Minibinder substitutions against a winged helix-turn-helix domain-containing protein

A phenylalanine, set among leucines and an isoleucine on the target's C-terminal helix, was the most distinctive residue of this site. Beside that helix lay a more polar surface of strands and loops. The target was a winged helix-turn-helix domain-containing protein, possibly just one domain of it, and the binder was a 64-residue, three-helix design.

Target sequence: MDHKTQIMNVIMRHPGCTRAFIQKTSGFKYSSSVTHRIIELLNLGFIRRERETISGKKSKWKYFIADGAEKMDGAIKSFLTESPDSCIKEIANATGIAFEIIKWRMRMLMNEGHVSREYNAHKKHWEYSWIEALPFGMSRQRYIFETLLRSARS

Starting binder: GIPVADLTDDELERIKEAGVRAAMEYRRGAAEGSPRAARRAKLTFDAVMAILREREDIAREGRQ

In silico complex, binder last:
């Protein structure tokens, strides 16, 4: 798991946490390592920060997942649902989200179990697909069967 | 779920069209070296065939 992914996971689990908390929780020895990655995540648009104001004085930065992150995931999910086995370039083009942002978000979605990938040896690239959560007790075959019936009626 | 017996002729045709598309996607996945796409297409094709078999069985029973 790369350092940016570790930091994202901490912020996701602890909205409003500080850099010091991130450093301690992620186990980074040097604050500069954490600060560098936080700046990268801010520039990529994955996280945001707020200063807590107490009686007119600034306090430490508090970090949150960026407000648009859920909208980004929705766009990725919608595209991969319609066009499974797509590469990063295709996802970026279809969603309008920058290639590097898609690349990092796909890694996080794989770690969360929402996306899987397989290498396409003929095209020499990775292909990504959204993992649909199956209803409890339903086989993949039955799920596809039911989905076809619903689609035929829409 | 949706009962297969309740499908209209139009809905059944849409199911058949999905099967044709899945067969085409299977061949494309094999040709382009995407085994996952081919496997997914086969699962869809098999599901279409299951629906069609159930519908045929219902029609046969209705003739008895």
């Amino acid at each position: 798991m790369d350092h940016k992914t570790q930091i994202m996971n901490v912020i996701m689990r602890h909205p409003g946490c500080t850099r010091a908390f991130i450093q301690k929780t992620s186990g980074f020895k040097y604050s500069s390592s954490v600060t560098h990655r936080i700046i990268e995540l801010l520039n990529l648009g994955f996280i945001r920060r707020e200063r807590e104001t107490i009686s007119g004085k600034k306090s430490k930065w508090k970090y949150f997942i960026a407000d648009g992150a859920e909208k980004m995931d929705g766009a990725i999910k919608s595209f991969l649902t319609e066009s499974p086995d797509s590469c990063i370039k295709e996802i970026a083009n279809a969603t309008g989200i920058a290639f590097e942002i898609i690349k990092w978000r796909m890694r996080m979605l794989m770690n969360e179990g929402h996306v899987s990938r397989e290498y396409n040896a003929h095209k020499k690239h990775w292909e990504y697909s959204w993992i649909e959560a199956l209803p409890f007790g339903m086989s993949r075959q039955r799920y596809i069967f039911e989905t076809l019936l619903r689609s035929a009626r829409s | 779920g949706i009962p297969v017996a309740d499908l209209t002729d139009d809905e059944l045709e849409r199911i058949k069209e999905a099967g044709v598309r899945a067969a085409m996607e299977y061949r494309r996945g094999a040709a382009e070296g995407s085994p996952r796409a081919a496997r997914r297409a086969k699962l869809t094709f098999d599901a279409v065939m299951a629906i069609l078999r159930e519908r045929e069985d219902i029609a046969r029973e209705g003739r008895q």

All structures and outcomes here were computed, and none came from an assay. Each mutant was made from, and compared with, the best design so far, called the incumbent. Residues numbered up to 64 belong to the binder, and all higher numbers to the target.

Leu7→Phe, Ile15→Thr and Leu43→Phe together were predicted to weaken binding. The original residues had rested against target Leu149, Ala152 and Ile144, respectively. The mutant could not be placed reliably, so crowding by the rings and loss of hydrophobic surface at position 15 remained only possible causes. The starting design stayed the incumbent.

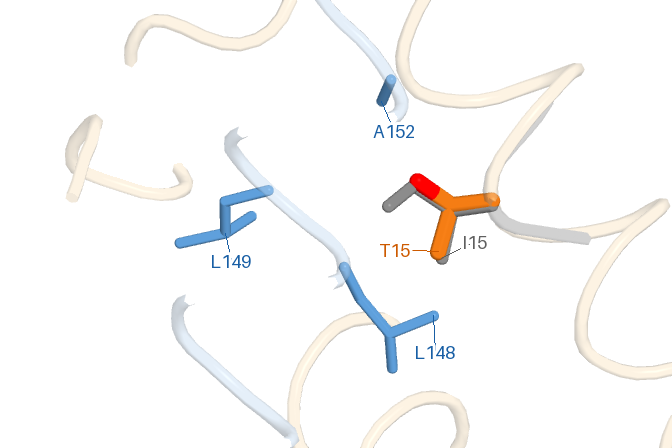
Ile15→Thr near target Leu148, Leu149 and Ala152, overlaid on the earlier pose, with the old side chain gray, the new one orange and target residues blue. These views use one predicted model apiece and draw its polar contacts as dashes; the text follows the consensus of the predictions, so the two can differ.

The mutant with Ser34→Lys and Arg36→Gln was favored by the calculation and became the incumbent. In the binder's loop, Ser34 had hydrogen-bonded to target Glu127; the longer, positive lysine formed a salt bridge there and lay against Glu118 and Asn120. Gln36, early in helix 3, gave up the arginine's salt bridge to Asp85 and hydrogen bonds to Ser116 and Arg117, but met Glu118 through a backbone hydrogen bond, as did Ala37. Binder Arg39 lost its salt bridge to Glu118. A closer fit to the strands may have outweighed the lost charge pairs.

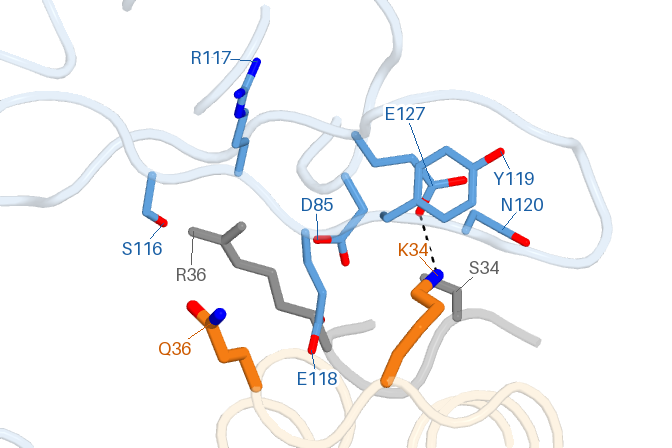
Ser34→Lys and Arg36→Gln with target Asp85, Ser116, Arg117, Glu118, Asn120 and Glu127.

Ile2→Pro, Gly33→His and Val48→Ala left predicted binding about the same and were not kept. Pro2 lost the isoleucine's contacts with target Leu149, Arg150 and Arg153, and Ala48 only grazed Leu148. Meanwhile His33 reached His122 and made a backbone hydrogen bond to Asn120, though Lys34 lost its salt bridge. Gains and losses may have cancelled.

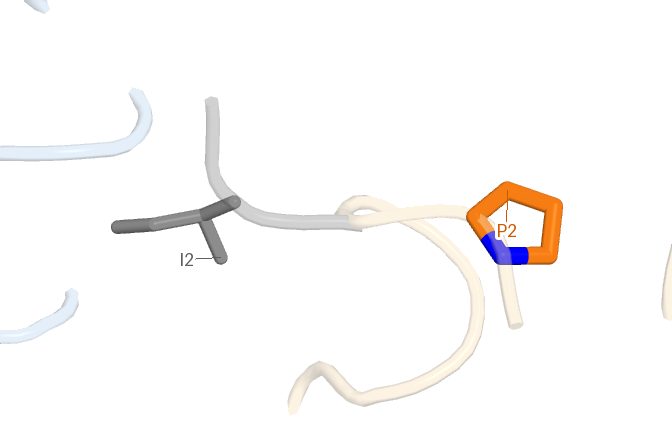
Ile2→Pro, with the old binder overlaid on the new pose and no target residue near enough to draw.

With Ala37→Val and Ile51→Val, the design was expected to be a much weaker binder, and it was dropped. Ala37 had hydrogen-bonded through the backbone to target Glu118, while Ile51 had covered Phe145, Leu148 and Leu149. No dependable pose emerged. Valine might have crowded the close approach at position 37 or fallen short of the hydrophobic patch at 51.

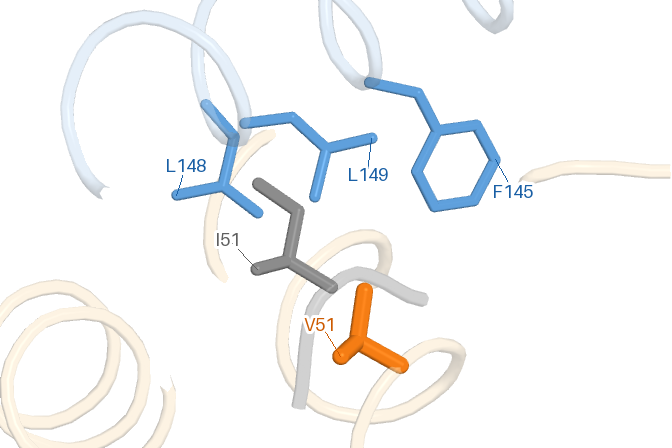
Ile51→Val beside target Phe145, Leu148 and Leu149.

Ile2→Ala, Glu11→Leu and Ala50→Gly were computed to be strongly unfavorable, leaving the incumbent in place. Ile2 had lain along target Leu149, Arg150 and Arg153, Glu11 had paired with Arg153, and Ala50 had touched Phe145. Leucine cannot form that salt bridge and glycine tends to loosen helices, but the docking was too uncertain to test either explanation.

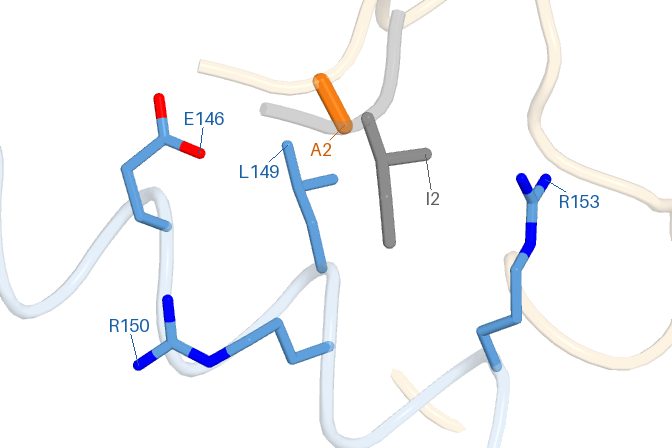
Ile2→Ala near target Leu149, Arg150 and Arg153, overlaid on the earlier pose.

Combining Ile2→Leu, Arg40→Gln and Ala50→Pro was predicted to weaken binding greatly, and the mutant, which had no settled pose, was discarded. Leucine kept position 2 hydrophobic, but glutamine removed the charge that Arg40 had paired with target Asp85. Proline, lacking a backbone NH, may also have disrupted helix 3 where it faced Phe145.

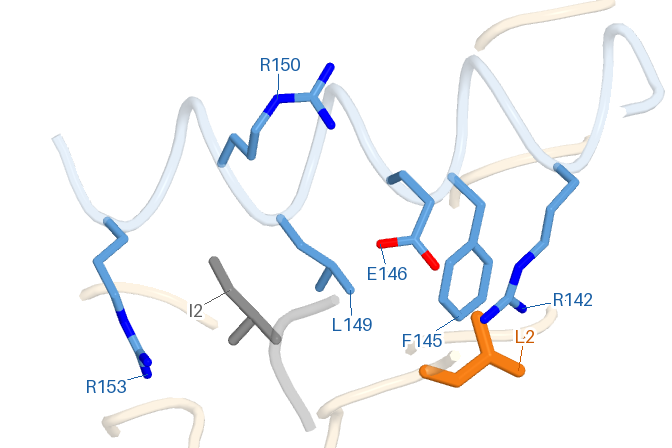
Ile2→Leu near target Phe145, Leu149, Arg150 and Arg153, overlaid on the earlier pose.

The pair Ile2→Leu and Arg14→Gln was disfavored by the calculation and set aside. Arg14 had touched target Ala152 and hydrogen-bonded to its backbone, near the helix's C-terminal end, where positive charge is generally welcome. Neutral glutamine may have suited that spot less well, but without a trustworthy pose the reshaped side chain at position 2 could not be excluded.

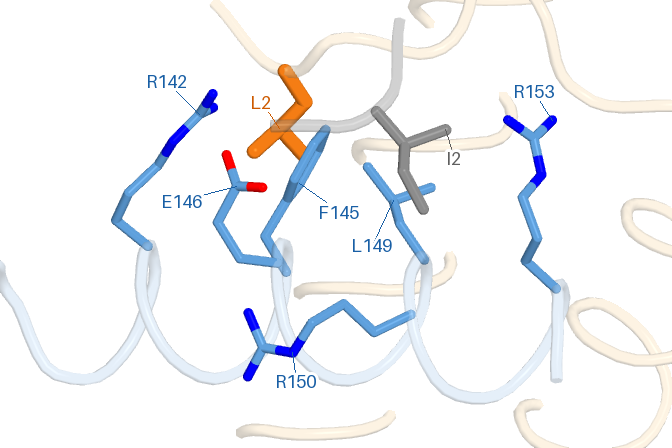
Ile2→Leu among target Arg142, Glu146, Leu149 and Arg153, overlaid on the earlier pose.

A mutant carrying Lys34→Gly, Leu43→Ile and Glu54→Leu was predicted to bind far more weakly and was not retained. Glycine removed the side chain that had paired with target Glu127, isoleucine moved a branch toward the helix backbone opposite Ile144, and Glu54 had only brushed Phe145. The complex was too uncertain to apportion the loss.

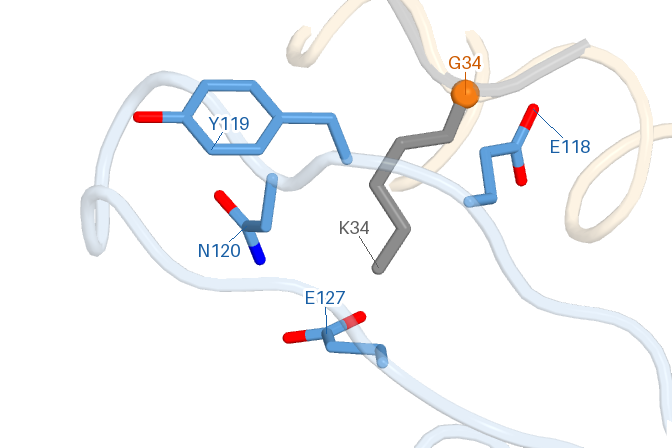
Lys34→Gly near target Glu118, Asn120 and Glu127, overlaid on the earlier pose.

Gly29→Tyr with Ala59→Asp was predicted to strengthen binding, and both were carried forward. Gly29 had made no lasting contact, whereas the tyrosine lay against target Pro84, a common pairing of aromatic and proline rings. Nearby, Lys34 left Glu118 and Glu127 for Asp85, and Gln36 traded its backbone hydrogen bond to Glu118 for bonds to Asp85. Position 59 stayed off the interface, making tyrosine the likelier contributor, though it was not tested alone.

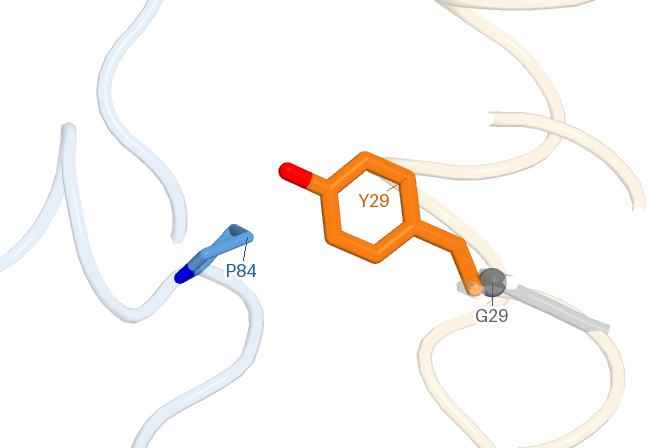
Gly29→Tyr beside target Pro84, with the old binder overlaid on the new pose.

Ile2→Pro, Asp6→Ser and Gln36→His were strongly disfavored by the calculation and went no further. Asp6 had made a backbone hydrogen bond to target Arg153, and Gln36 had by now been bonding to Asp85, Ser116 and the backbones of Arg117 and Glu127. A rigid imidazole might not have reproduced that network. Ile2→Pro had appeared earlier in a neutral mutant, but no reliable pose was available to separate the effects.

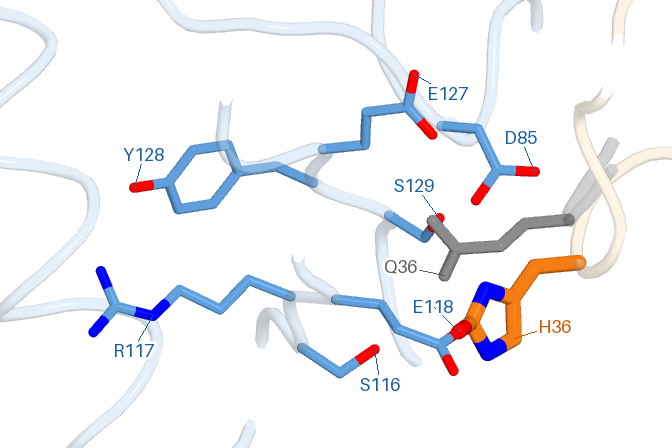
Gln36→His amid target Asp85, Ser116, Arg117, Glu118 and Glu127.

Tyr29→Asp, Lys34→Phe and Ala37→Ser gave what was expected to be a far weaker binder, so the incumbent stood. All three original residues had contacted target Pro84 or Asp85. The binding mode was unresolved, but exchanging a ring for a carboxylate and removing a positive charge plausibly suited this acidic loop poorly.

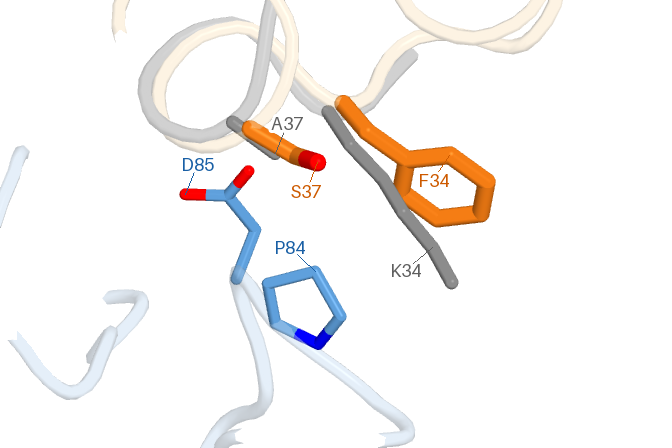
Lys34→Phe and Ala37→Ser near target Pro84 and Asp85, overlaid on the earlier pose.

For Asp6→Glu, Lys34→Phe and Pro35→Met, the computed effect was highly unfavorable, and none was adopted. Asp6 had bonded to target Arg153 through the backbone, Lys34 had rested on Asp85, and Pro35 had skimmed Asp85, Glu118 and Glu127. Bulky nonpolar groups may have been a poor match for those carboxylates, although the model found no convincing arrangement.

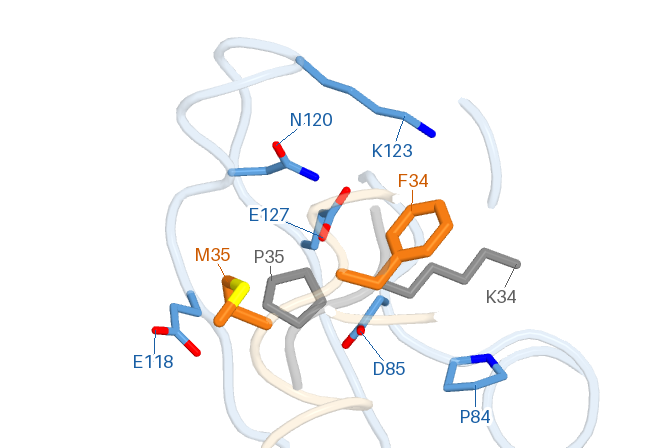
Lys34→Phe and Pro35→Met with target Asp85, Glu118, Lys123 and Glu127.

Ile2→Val, Ile15→Thr and Ala47→Asn were predicted to weaken binding sharply and were left behind. The isoleucines had lain against target Leu149 and Ala152, respectively, and Ala47 had sat just short of Ile144, Phe145 and Leu148. Placing polar groups against this nonpolar face could have been costly, but the mutant's position was too doubtful to confirm it.

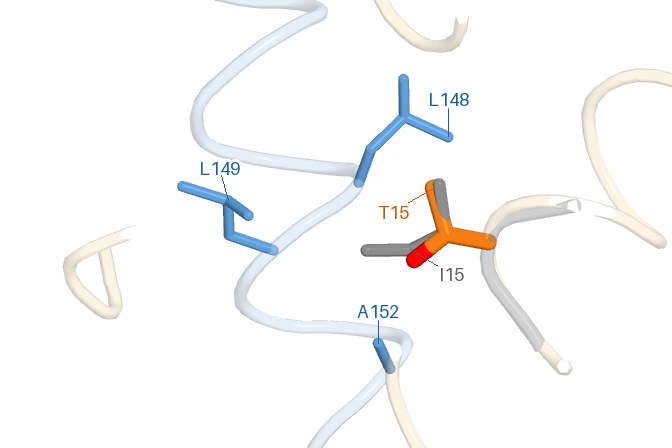
Ile15→Thr near target Leu148, Leu149 and Ala152, overlaid on the earlier pose.

With Pro3→Glu, Arg14→Lys and Ala47→Val, the binder was predicted to bind more tightly, and it became the incumbent. Pro3 had made no regular contact; Glu3 formed a salt bridge with target Arg142, lay on Phe145 and Leu149, and made a backbone hydrogen bond to Arg153, while Ile2 left the interface. Lys14 preserved the arginine's contacts with Ala152. Val47 nestled against Gln141, Ile144, Phe145 and Leu148, apparently filling space that alanine had left, and binder Leu43 and Thr44 gained contacts along the same helix. Either the charge pair or the fuller packing could have driven the gain.

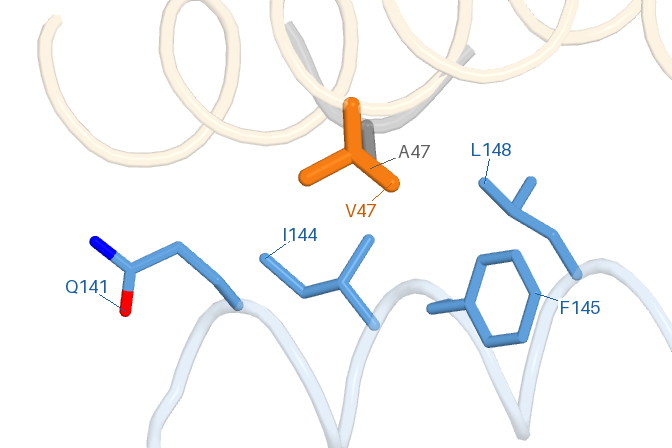
Ala47→Val against target Gln141, Ile144, Phe145 and Leu148.

Gly33→His, Pro35→Gly and Gly62→Ala were computed to be favorable, and all were kept. His33, replacing a residue with no steady partner, touched and hydrogen-bonded to target His122 and made a backbone hydrogen bond to Asn120. Gly35 bonded through its backbone to Asp85, plausibly using the NH that proline lacks. Ala62 stayed clear of the target, and Lys34 came near the like-charged Lys123. Histidine had also appeared in a neutral mutant, so its own share was uncertain.

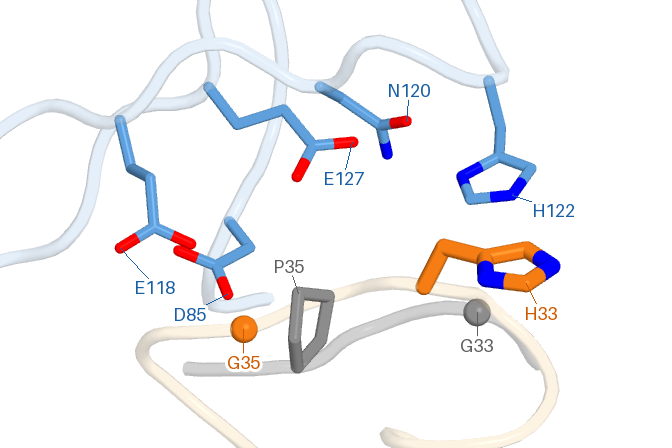
Gly33→His and Pro35→Gly with target Asp85, Asn120 and His122.

Leu43→Ala, Thr44→Val and Glu61→Arg were computed to be roughly neutral, and the incumbent remained. Alanine lost the leucine's contacts with target Arg140 and Gln141 and scarcely reached Ile144. Val44 met Ile144 as threonine had, and position 61 touched nothing. The leucine's extra contacts thus seemed dispensable, at least in this combination.

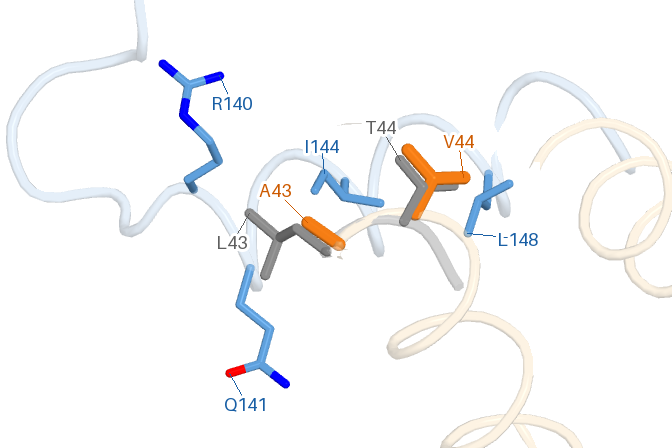
Leu43→Ala and Thr44→Val beside target Arg140, Gln141 and Ile144.

The mutant with Glu3→Tyr, Val47→Tyr and Ile51→Met was predicted to bind much more weakly and was passed over. Tyr3 lost the salt bridge to target Arg142 and the contacts with Phe145 and Leu149. Tyr47 kept Gln141 and Ile144 but lost Phe145 and Leu148, suggesting that the ring was too large for valine's niche, and binder Leu43 lost Arg140 and Gln141. Met51 kept Phe145 and added Leu149, evidently without making up the difference.

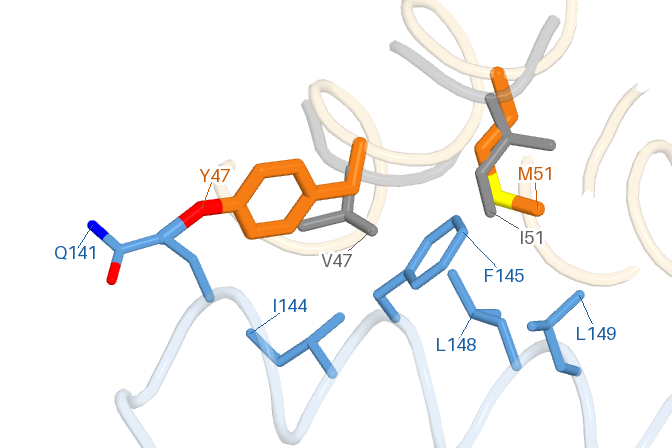
Val47→Tyr and Ile51→Met against target Gln141, Ile144, Phe145, Leu148 and Leu149.

Asp6→Ser and Val48→Ala made little difference to predicted binding and were not taken up. Ser6 hydrogen-bonded to target Arg153, which the aspartate had by then only grazed. Ala48 largely withdrew from Leu148, but binder Ile15 made contact there, as in the earlier Val48→Ala mutant, perhaps compensating.

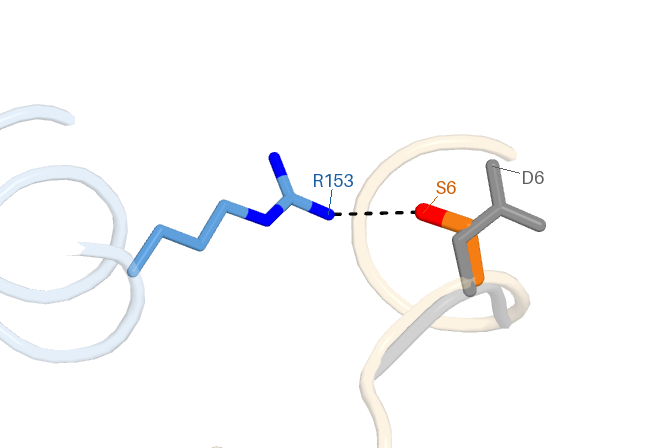
Asp6→Ser beside target Arg153.

The calculation neither favored nor disfavored Ile2→Pro, Asp6→Ser and Thr44→Val, so the incumbent was unchanged. Position 2 had no lasting contact before or after, Ser6 again bonded to target Arg153, and Val44 kept the threonine's contact with Ile144. The new hydrogen bond brought no evident net gain.

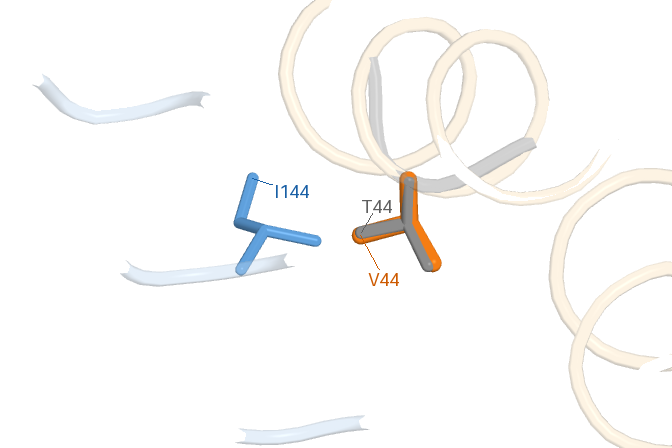
Thr44→Val beside target Ile144.

The best design overall carried Pro3→Glu, Arg14→Lys, Gly29→Tyr, Gly33→His, Ser34→Lys, Pro35→Gly, Arg36→Gln, Ala47→Val, Ala59→Asp and Gly62→Ala. It had a confidently modelled interface and was expected to be a much stronger binder than the starting design.

Final binder: GIEVADLTDDELEKIKEAGVRAAMEYRRYAAEHKGQAARRAKLTFDVVMAILREREDIDREARQ

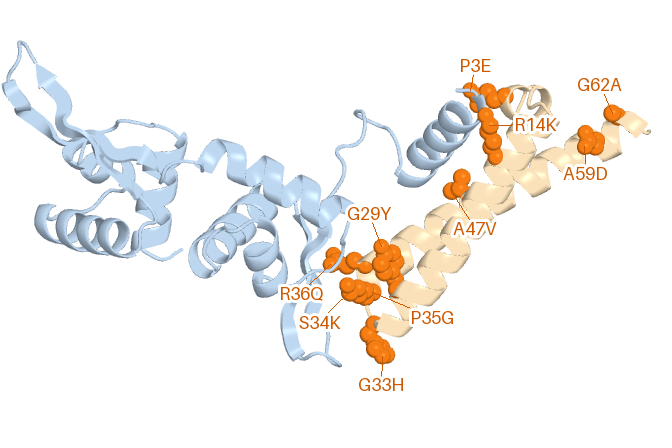
The final complex, with the target pale blue, the binder pale orange and side chains that differ from the start as orange spheres.

Because substitutions always came in groups, the preferences at single positions were inferences. Along the target helix bearing Ile144, Phe145, Leu148, Leu149 and Ala152, the predictions favored aliphatic side chains of fitted size: valine at binder position 47, alongside the original Leu7, Ile15 and Ile51. They favored acids at 3 and 11, facing Arg142 and Arg153, and a positive residue at 14 near the helix end. On the polar surface, they favored an aromatic ring at 29 against Pro84, histidine at 33 toward His122, lysine at 34 and glycine at 35 beside Asp85, glutamine at 36 between Asp85 and the strands, and a small residue at 37.

Positions 2, 6, 43, 44 and 48 tolerated the changes tried in the neutral mutants late in the series. The predictions argued against combinations that put a polar or oversized residue at 47, threonine at 15, glycine or proline at 50, or bulky nonpolar groups at 34 and 35, and against those that removed the charges at 3, 11, 14 or 40.